The starting design is an antibody Fv modelled against an XRE family transcriptional regulator from Streptomycetaceae, possibly a single domain of it. All structures here are computed rather than measured, as is every verdict on whether a change strengthens, weakens or preserves binding.

Target: MEQLPDSVDLDIFERRIGAALRTIRQVRGCSLHGALDVFTERYEVLRREQPDRFRLTREEYSEGVYT

Starting design: VH: QVQLVQSGAEVKKPGSSVKVSCKASGGNLNNLFIGWVRQAPGQGLEWVGSVDVSRGIANYARKFQGRVTITADKSSNIAYMELTSLRFEDTAVYYCARLKVYPLLGGSSFLPTPMDVWGQGTTVTVSS VL: QSALTQPPSASGSPGQSVTISCTGTYNNIGGDGFVSWYQQHAGKVPKLMIFEDDERASGVPDRFSGSKSGNTASLTVSGLQAEDEADYYCSSWDSSQKIFVFGGGTKLTVL

Folding the sequences together gives this model.
């Protein structure tokens, strides 16, 4: 499995979801659907292993992508 | 294949209200989001707002806050846009469009995605 | 006015290539915003051409391509044909305003 650039983790911590997905698509050569799966998997790892790096709660993080 | 059909043209006086409907049919209508975009004569596209048809939750451009109400009827897959206190500058074609959205992080977040299916447009003319 | 900047017009001869630019900010194109491009012929409804920066919508010929670098997205139309004459709009999600924003449109003329 190809390792993601460090910028993906930073983008996840900072809730730059679109930027993280664009980088994942570029590195993996995958569709947006594939990039969403990669993002979600990495997000859950970071929440478990580095929770103090997030400034937002899970609820706050998921809030208002459209709202 | 999803189709969007809008209500017919309206002629309204300044200060009145208009309510435009947008019925979705066909295809997969799960997680239906409807956006509203208007286009004044000779002008470009302008975002009005959107609604999550399943949840009834709406979002509005700041320019329209207080004058627009966007609602939905989940059982019939109809979205509505009501614009009040009409002005001459509200004369435009009002389009509804399906937003192709992707649930993220347990389904309460959606990535902003394209308007891939468009209604035929509803001409609203504000005239005294 | 328009949150995204497009040239008001562009032109090319049949068979040539034309590139239309769309410039925004870190709040949209440069950040979380995926870029879409819409084609609108006179008197017609807009049609999605490109989404997710560079993906072609179903049925769109491969002579239409999208790209993005920094705050600027580009639509390139190669092998220009008479039917490509239309208005072209870019759009992106704007995270600060929490709305879609559009460019002002580019009238593409085929000479």
């Amino acid at each position: 499995m190809e390792q993601l650039p460090d910028s993906v983790d930073l983008d996840i911590f900072e809730r730059r979801i679109g930027a993280a997905l664009r980088t994942i698509r570029q590195v993996r050569g995958c569709s947006l659907h594939g990039a969403l799966d990669v993002f979600t998997e990495r997000y859950e790892v970071l929440r478990r292993e580095q929770p103090d790096r997030f400034r937002l709660t899970r609820e706050e993080y998921s809030e208002g992508v459209y709202t | 294949q999803v189709q969007l059909v809008q209500s017919g043209a309206e002629v309204k006086k300044p200060g009145s209200s208009v309510k435009v409907s947008c019925k979705a049919s066909g295809g997969n209508l799960n997680n239906l989001f409807i956006g509203w975009v208007r286009q004044a004569p000779g002008q470009g596209l302008e975002w009005v707002g959107s609604v999550d048809v399943s949840r009834g939750i709406a979002n509005y451009a700041r320019k329209f806050q207080g004058r627009v109400t966007i609602t939905a009827d989940k059982s019939s897959n109809i979205a509505y846009m009501e614009l009040t206190s009409l002005r001459f500058e509200d004369t435009a074609v009002y389009y509804c469009a399906r937003l192709k959205v992707y649930p993220l992080l347990g389904g309460s977040s959606f990535l902003p995605t394209p308007m891939d299916v468009w209604g035929q447009g509803t001409t609203v003319t504000v005239s005294s | 006015q328009s949150a995204l900047t497009q040239p008001p017009s562009a032109s090319g001869s049949p068979g040539q290539s034309v590139t239309i630019s769309c410039t925004g900010t870190y709040n949209n194109i440069g950040g979380d915003g995926f870029v879409s491009w819409y084609q609108q012929h006179a008197g017609k409804v807009p049609k999605l051409m490109i989404f997710e920066d560079d993906e072609r919508a179903s049925g769109v010929p491969d002579r239409f391509s999208g790209s993005k670098s920094g705050n600027t997205a580009s639509l390139t139309v190669s092998g220009l044909q008479a039917e490509d004459e239309a208005d072209y709009y870019c759009s992106s999600w704007d995270s600060s305003q929490k709305i879609f924003v559009f460019g002002g449109g580019t009238k593409l003329t085929v000479l």

Numbering runs sequentially along each chain. Heavy CDR-H3 lays hydrophobic side chains against target I17, L21, L32, L36, F39, Y43 and Y61, while both chains surround target Y66. Light CDR-L1 hydrogen-bonds to target I17, G18 and R22, and light D54 and E55 form salt bridges with target R25. Each round alters the template, meaning the best design so far, and is compared with it.

Does heavy I57S help or harm binding?

Prediction: Neither, really. In CDR-H2, the isoleucine only grazes target T67, and the smaller, polar serine only grazes Y66. A few light-chain contacts lapse, but this peripheral position seems to contribute little. The template stays.

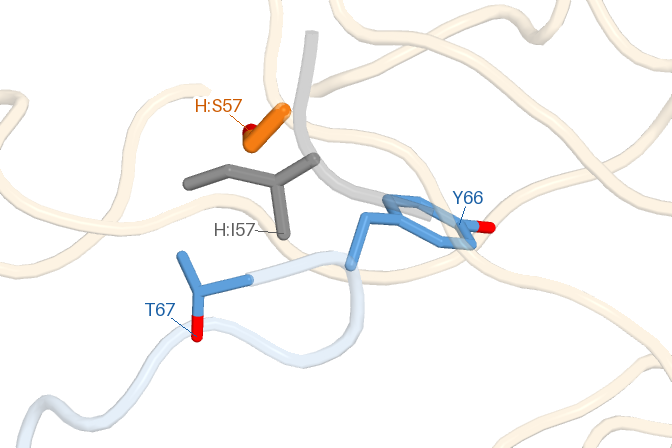
Heavy I57S near target Y66 and T67, with the old side chain gray, the new one orange and target residues blue. Here and below, any dashes link polar atoms that lie close in one sampled model; the discussion ignores those that don't recur across predictions.

Do heavy Y102I and T113I together leave affinity intact?

Prediction: No, affinity drops. In the template's CDR-H3, Y102 rests on target L32 and L36, and the T113 backbone hydrogen-bonds to target Y66. The variant cannot be placed reliably. Losing the broad aromatic ring may matter, but the two effects cannot be separated, and neither change is kept.

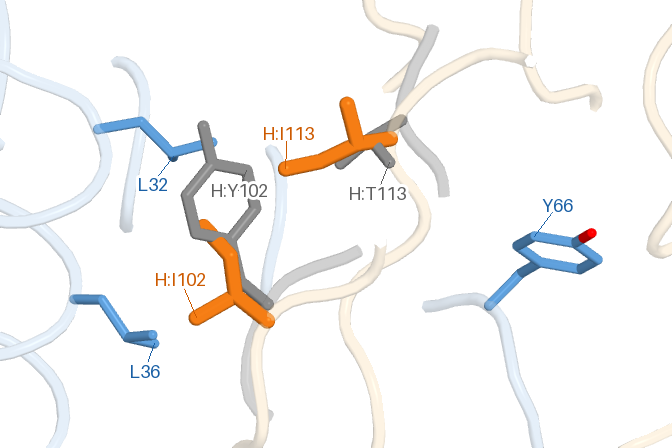
Heavy Y102I and T113I with target L32, L36 and Y66.

A useful variant must at least match the template. Does heavy P112V with light G30D clear that bar?

Prediction: Yes, and surpasses it by far. Heavy V112 keeps proline's packing on target Y66 and adds backbone hydrogen bonds with target V65 and T67. Unlike proline, valine has a backbone NH to donate and favors extended strands, which plausibly helps CDR-H3 pair with the target's tail. Light G30, in CDR-L1, brushes target R22, whereas D30 makes no lasting contact. The contacts point to valine, though it is not tested alone. Both changes enter the template.

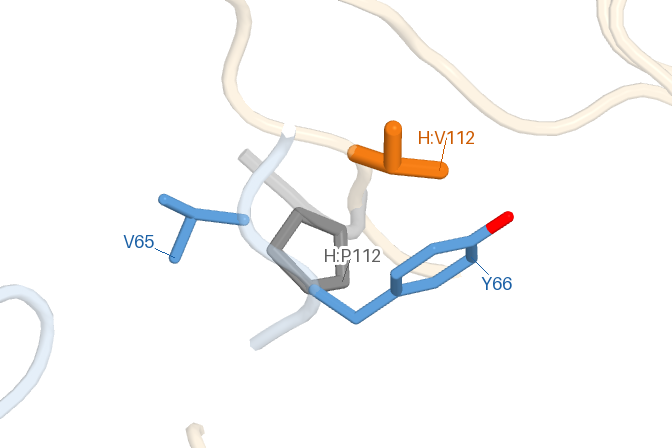
Heavy P112V beside target V65 and Y66.

Do heavy S109M and F110L hurt binding?

Prediction: Yes, they hurt it. In CDR-H3, S109 hydrogen-bonds to the backbone of target S62 and E63. Methionine trades those bonds for packing on target I17, Y61 and S62, while neighboring heavy L104 loses I17. The backbone bond at heavy 110 moves from target V65 to Y66. Methionine may crowd the site, but either change could be responsible. Both are dropped.

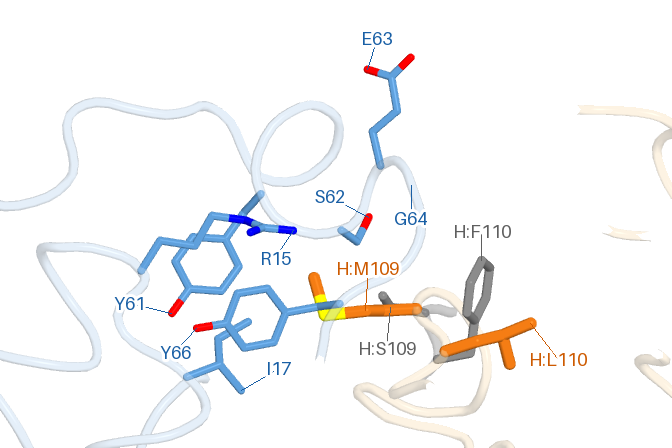
Heavy S109M and F110L among target I17, Y61, S62, E63 and Y66.

Is heavy L104N a help or a harm to binding?

Prediction: A harm, and a large one. This CDR-H3 leucine sits against target I17, F39 and V65, and asparagine leaves no trustworthy pose. A polar amide probably pays to shed water here without finding hydrogen-bond partners in return. Leucine stays.

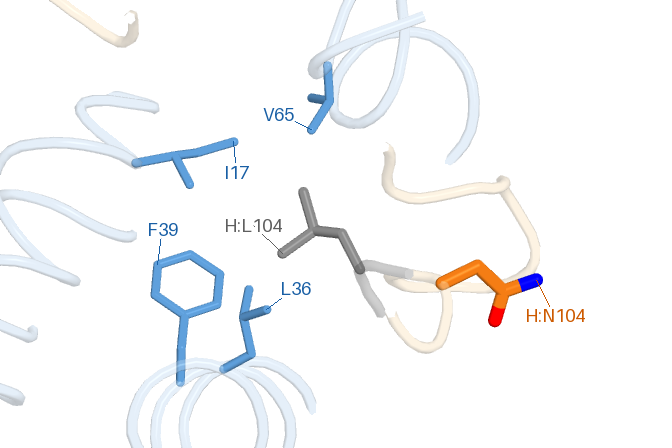
Heavy L104N with target I17, L36, F39 and V65.

Does affinity survive heavy S109T combined with light F34V?

Prediction: No, it drops steeply. Light F34, in CDR-L1, touches target G18, R22, L32 and T67 and pairs its backbone with T67. Valine is much smaller, and threonine adds a branch where heavy S109 bonds to the target backbone. Either could be disruptive, but the modelled complex is too uncertain to tell. The template is unchanged.

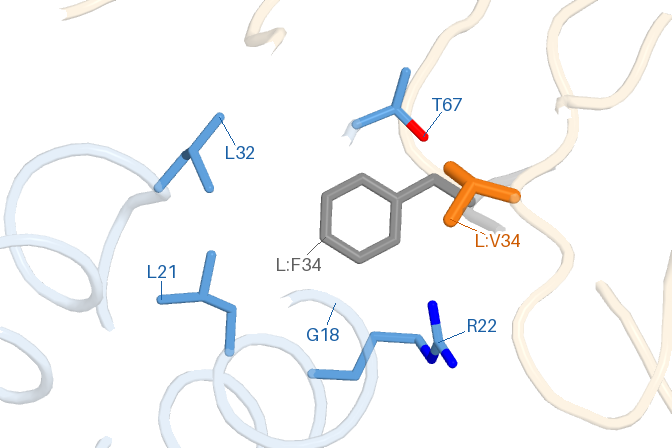
Light F34V with target G18, L21, R22, L32 and T67.

Is the variant with heavy L104F and P114T at least as good a binder as the template?

Prediction: Yes, and far better. Phenylalanine retains leucine's contacts with target I17, F39 and V65 and also reaches L36 and Y61, suggesting that the ring fills this hydrophobic pocket more completely. Heavy 114, also in CDR-H3, has no stable contact before or after, though it could affect loop shape. The gain belongs to the pair, and both are carried forward.

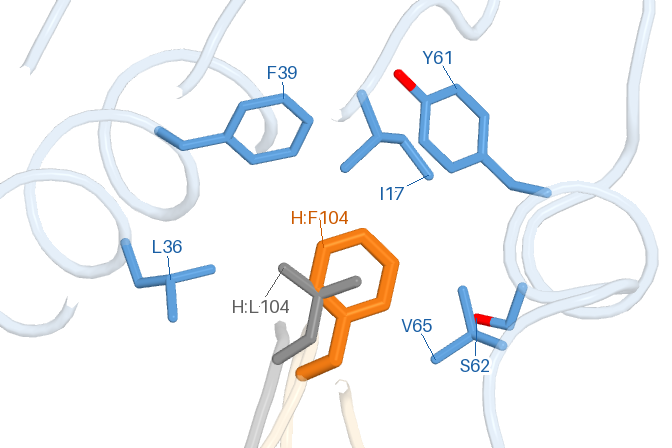
Heavy L104F among target I17, L36, F39, Y61 and V65.

Does heavy F104M hurt binding?

Prediction: Yes, it does. Methionine keeps target I17 and L36 but loses F39, Y61 and V65, and heavy L105 slips off target F39 and T40. Hydrophobicity alone appears insufficient, as a flexible chain covers less of the pocket than a flat ring. Phenylalanine stays.

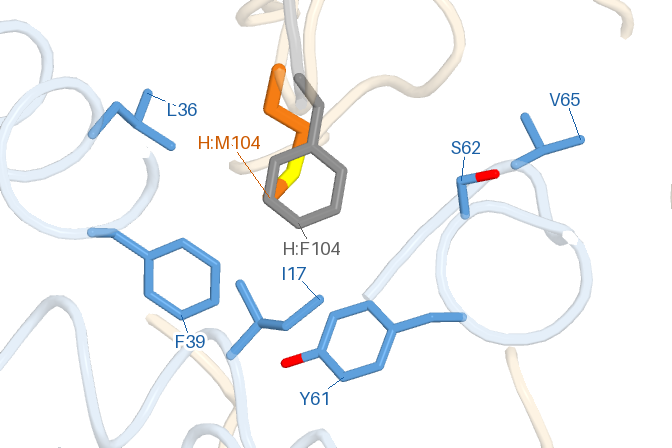
Heavy F104M among target I17, L36, F39, Y61 and V65.

Do heavy S108E and F110L help or harm binding?

Prediction: Neither, to speak of. In CDR-H3, S108 skims target T67 and glutamate finds no regular partner. L110 preserves the backbone bond with target Y66 and also packs against it. A backbone bond needs no particular side chain, which may explain the tolerance. Neither change is adopted.

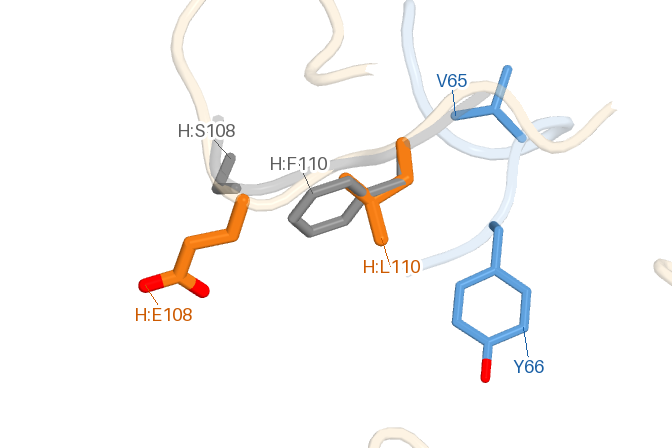
Heavy S108E and F110L near target V65 and Y66.

Do heavy I57T and S109M leave affinity intact?

Prediction: No, affinity falls. Heavy 57 stays clear of the target either way. Heavy S109 now touches the target only lightly, whereas methionine presses on target I17, Y61 and S62, and heavy F104 loses Y61 and V65. As in round 4, methionine seems to compete with heavy 104 for space, although it again comes with a second change. The template stands.

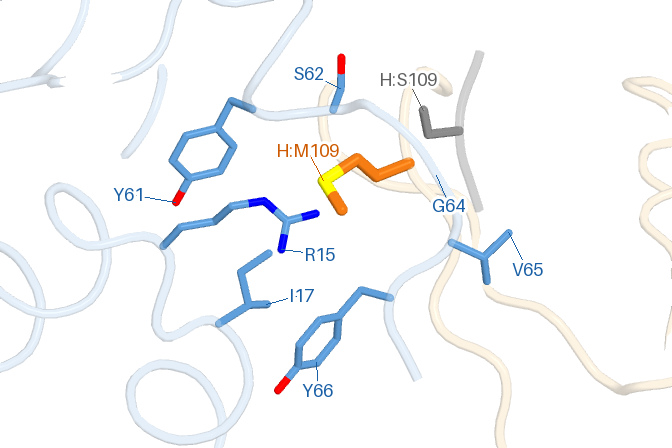
Heavy S109M with target I17, Y61, S62 and V65.

Does heavy F110W bind at least as well as the template?

Prediction: Yes, it matches it. The backbone bond with target Y66 persists, and the larger ring adds no contact. This fits a position that works mainly through its backbone. The template keeps phenylalanine.

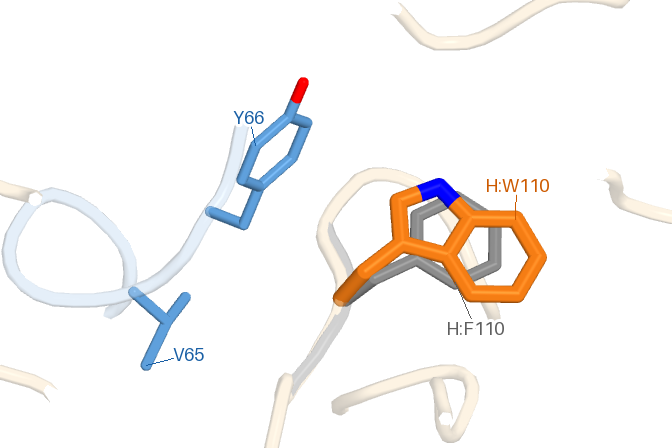
Heavy F110W beside target V65 and Y66.

Does binding suffer from heavy F33I and S50V?

Prediction: Yes, it suffers. F33, in CDR-H1, packs on target Y66, while isoleucine merely brushes V65. S50, in CDR-H2, hydrogen-bonds to target Y66, while valine can only pack against it. The tyrosine thus loses an aromatic neighbor and a polar partner, and either loss could explain the decline. Both changes are discarded.

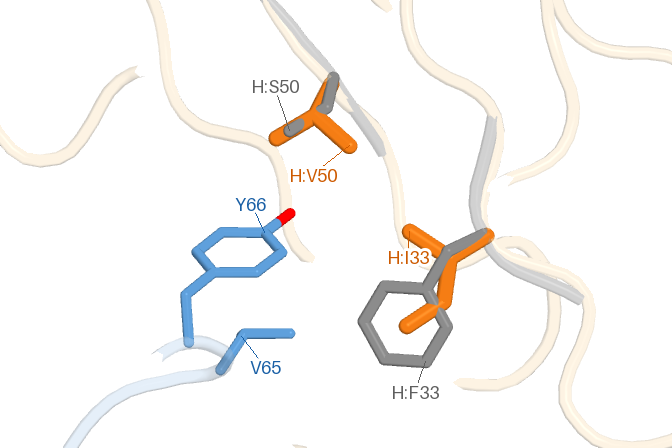
Heavy F33I and S50V near target V65 and Y66, with the old binder laid onto the new pose.

Does heavy S108N help binding, or harm it?

Prediction: Neither, really. Serine grazes target T67, and asparagine grazes Y66 and T67. As with glutamate, a polar side chain seems easily accommodated at this edge of the interface. Serine remains.

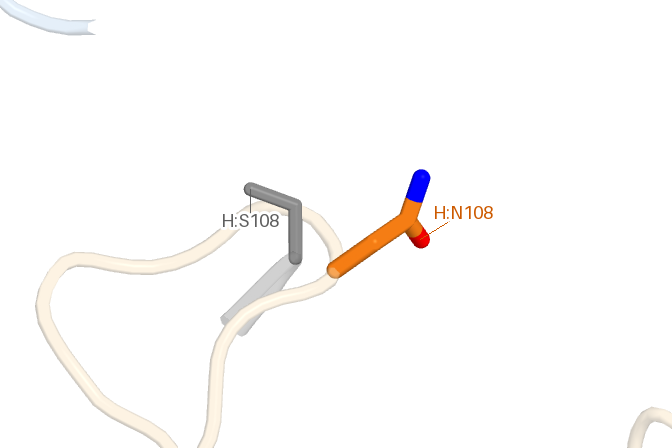
Heavy S108N, with no target residue close enough to be drawn.

Does light K98E leave affinity as it was?

Prediction: No, affinity actually increases. This CDR-L3 lysine lies against target G64, while glutamate has no persistent contact. Elsewhere, heavy R55 gains a salt bridge with target E63 and heavy S109 regains its bond to the target S62 backbone, though some other contacts go. The benefit may come from a shifted pose, since glutamate's own contacts do not explain it. The change joins the template.

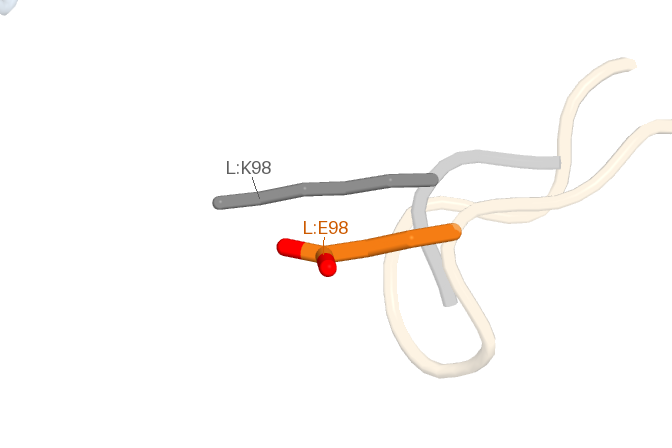
Light K98E, with the old binder laid onto the new pose and no target residue close enough to be drawn.

Does light W93V reach the bar set by the template?

Prediction: No, it falls far short. In CDR-L3, W93 packs on target Y66 and T67 and hydrogen-bonds to the Y66 backbone. Valine, with neither the reach nor the ring NH, loses all of this, which probably loosens the hold on the target's tail. Tryptophan stays.

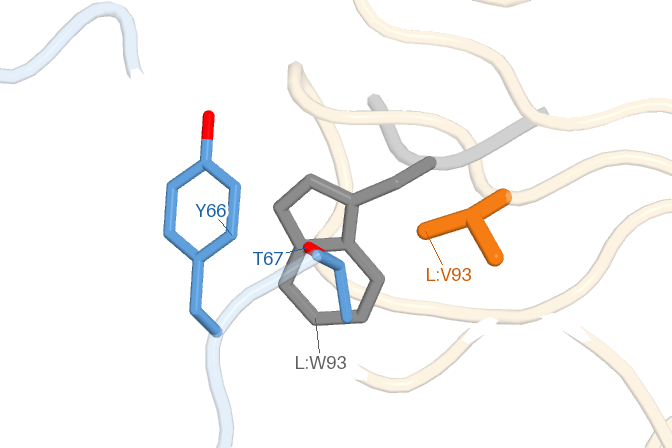
Light W93V beside target Y66 and T67.

The best design overall comes from round 14 and carries heavy L104F, P112V and P114T with light G30D and K98E. It has a confidently modelled interface and is predicted to bind far better than the start.

Final design: VH: QVQLVQSGAEVKKPGSSVKVSCKASGGNLNNLFIGWVRQAPGQGLEWVGSVDVSRGIANYARKFQGRVTITADKSSNIAYMELTSLRFEDTAVYYCARLKVYPFLGGSSFLVTTMDVWGQGTTVTVSS VL: QSALTQPPSASGSPGQSVTISCTGTYNNIDGDGFVSWYQQHAGKVPKLMIFEDDERASGVPDRFSGSKSGNTASLTVSGLQAEDEADYYCSSWDSSQEIFVFGGGTKLTVL

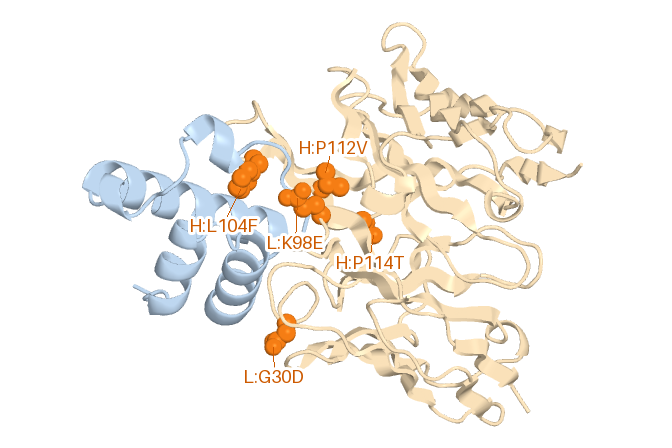
The whole final complex, with the target pale blue, the binder pale orange and side chains that differ from the start as orange spheres.

The predictions favor an aromatic ring at heavy 104, in the pocket lined by target I17, L36, F39, Y61 and V65, flanked by hydrophobic packing from heavy Y102 and L105. For the target's V65 to T67 tail, they favor a backbone able to pair with it, as at heavy V112, the large rings of light W93 and F34, and a hydroxyl at heavy 50. Acidic light-chain residues meet target R22 and R25 in the final model, and glutamate is preferred to lysine at light 98.

Heavy 57, 108 and 110 appear to have some freedom. The predictions argue against polar or flexible replacements at heavy 104 and against shrinking light W93. Less certainly, because those changes came in pairs, they also discourage enlarging heavy S109, removing the heavy S50 hydroxyl, or giving up the rings of heavy F33, heavy Y102 and light F34.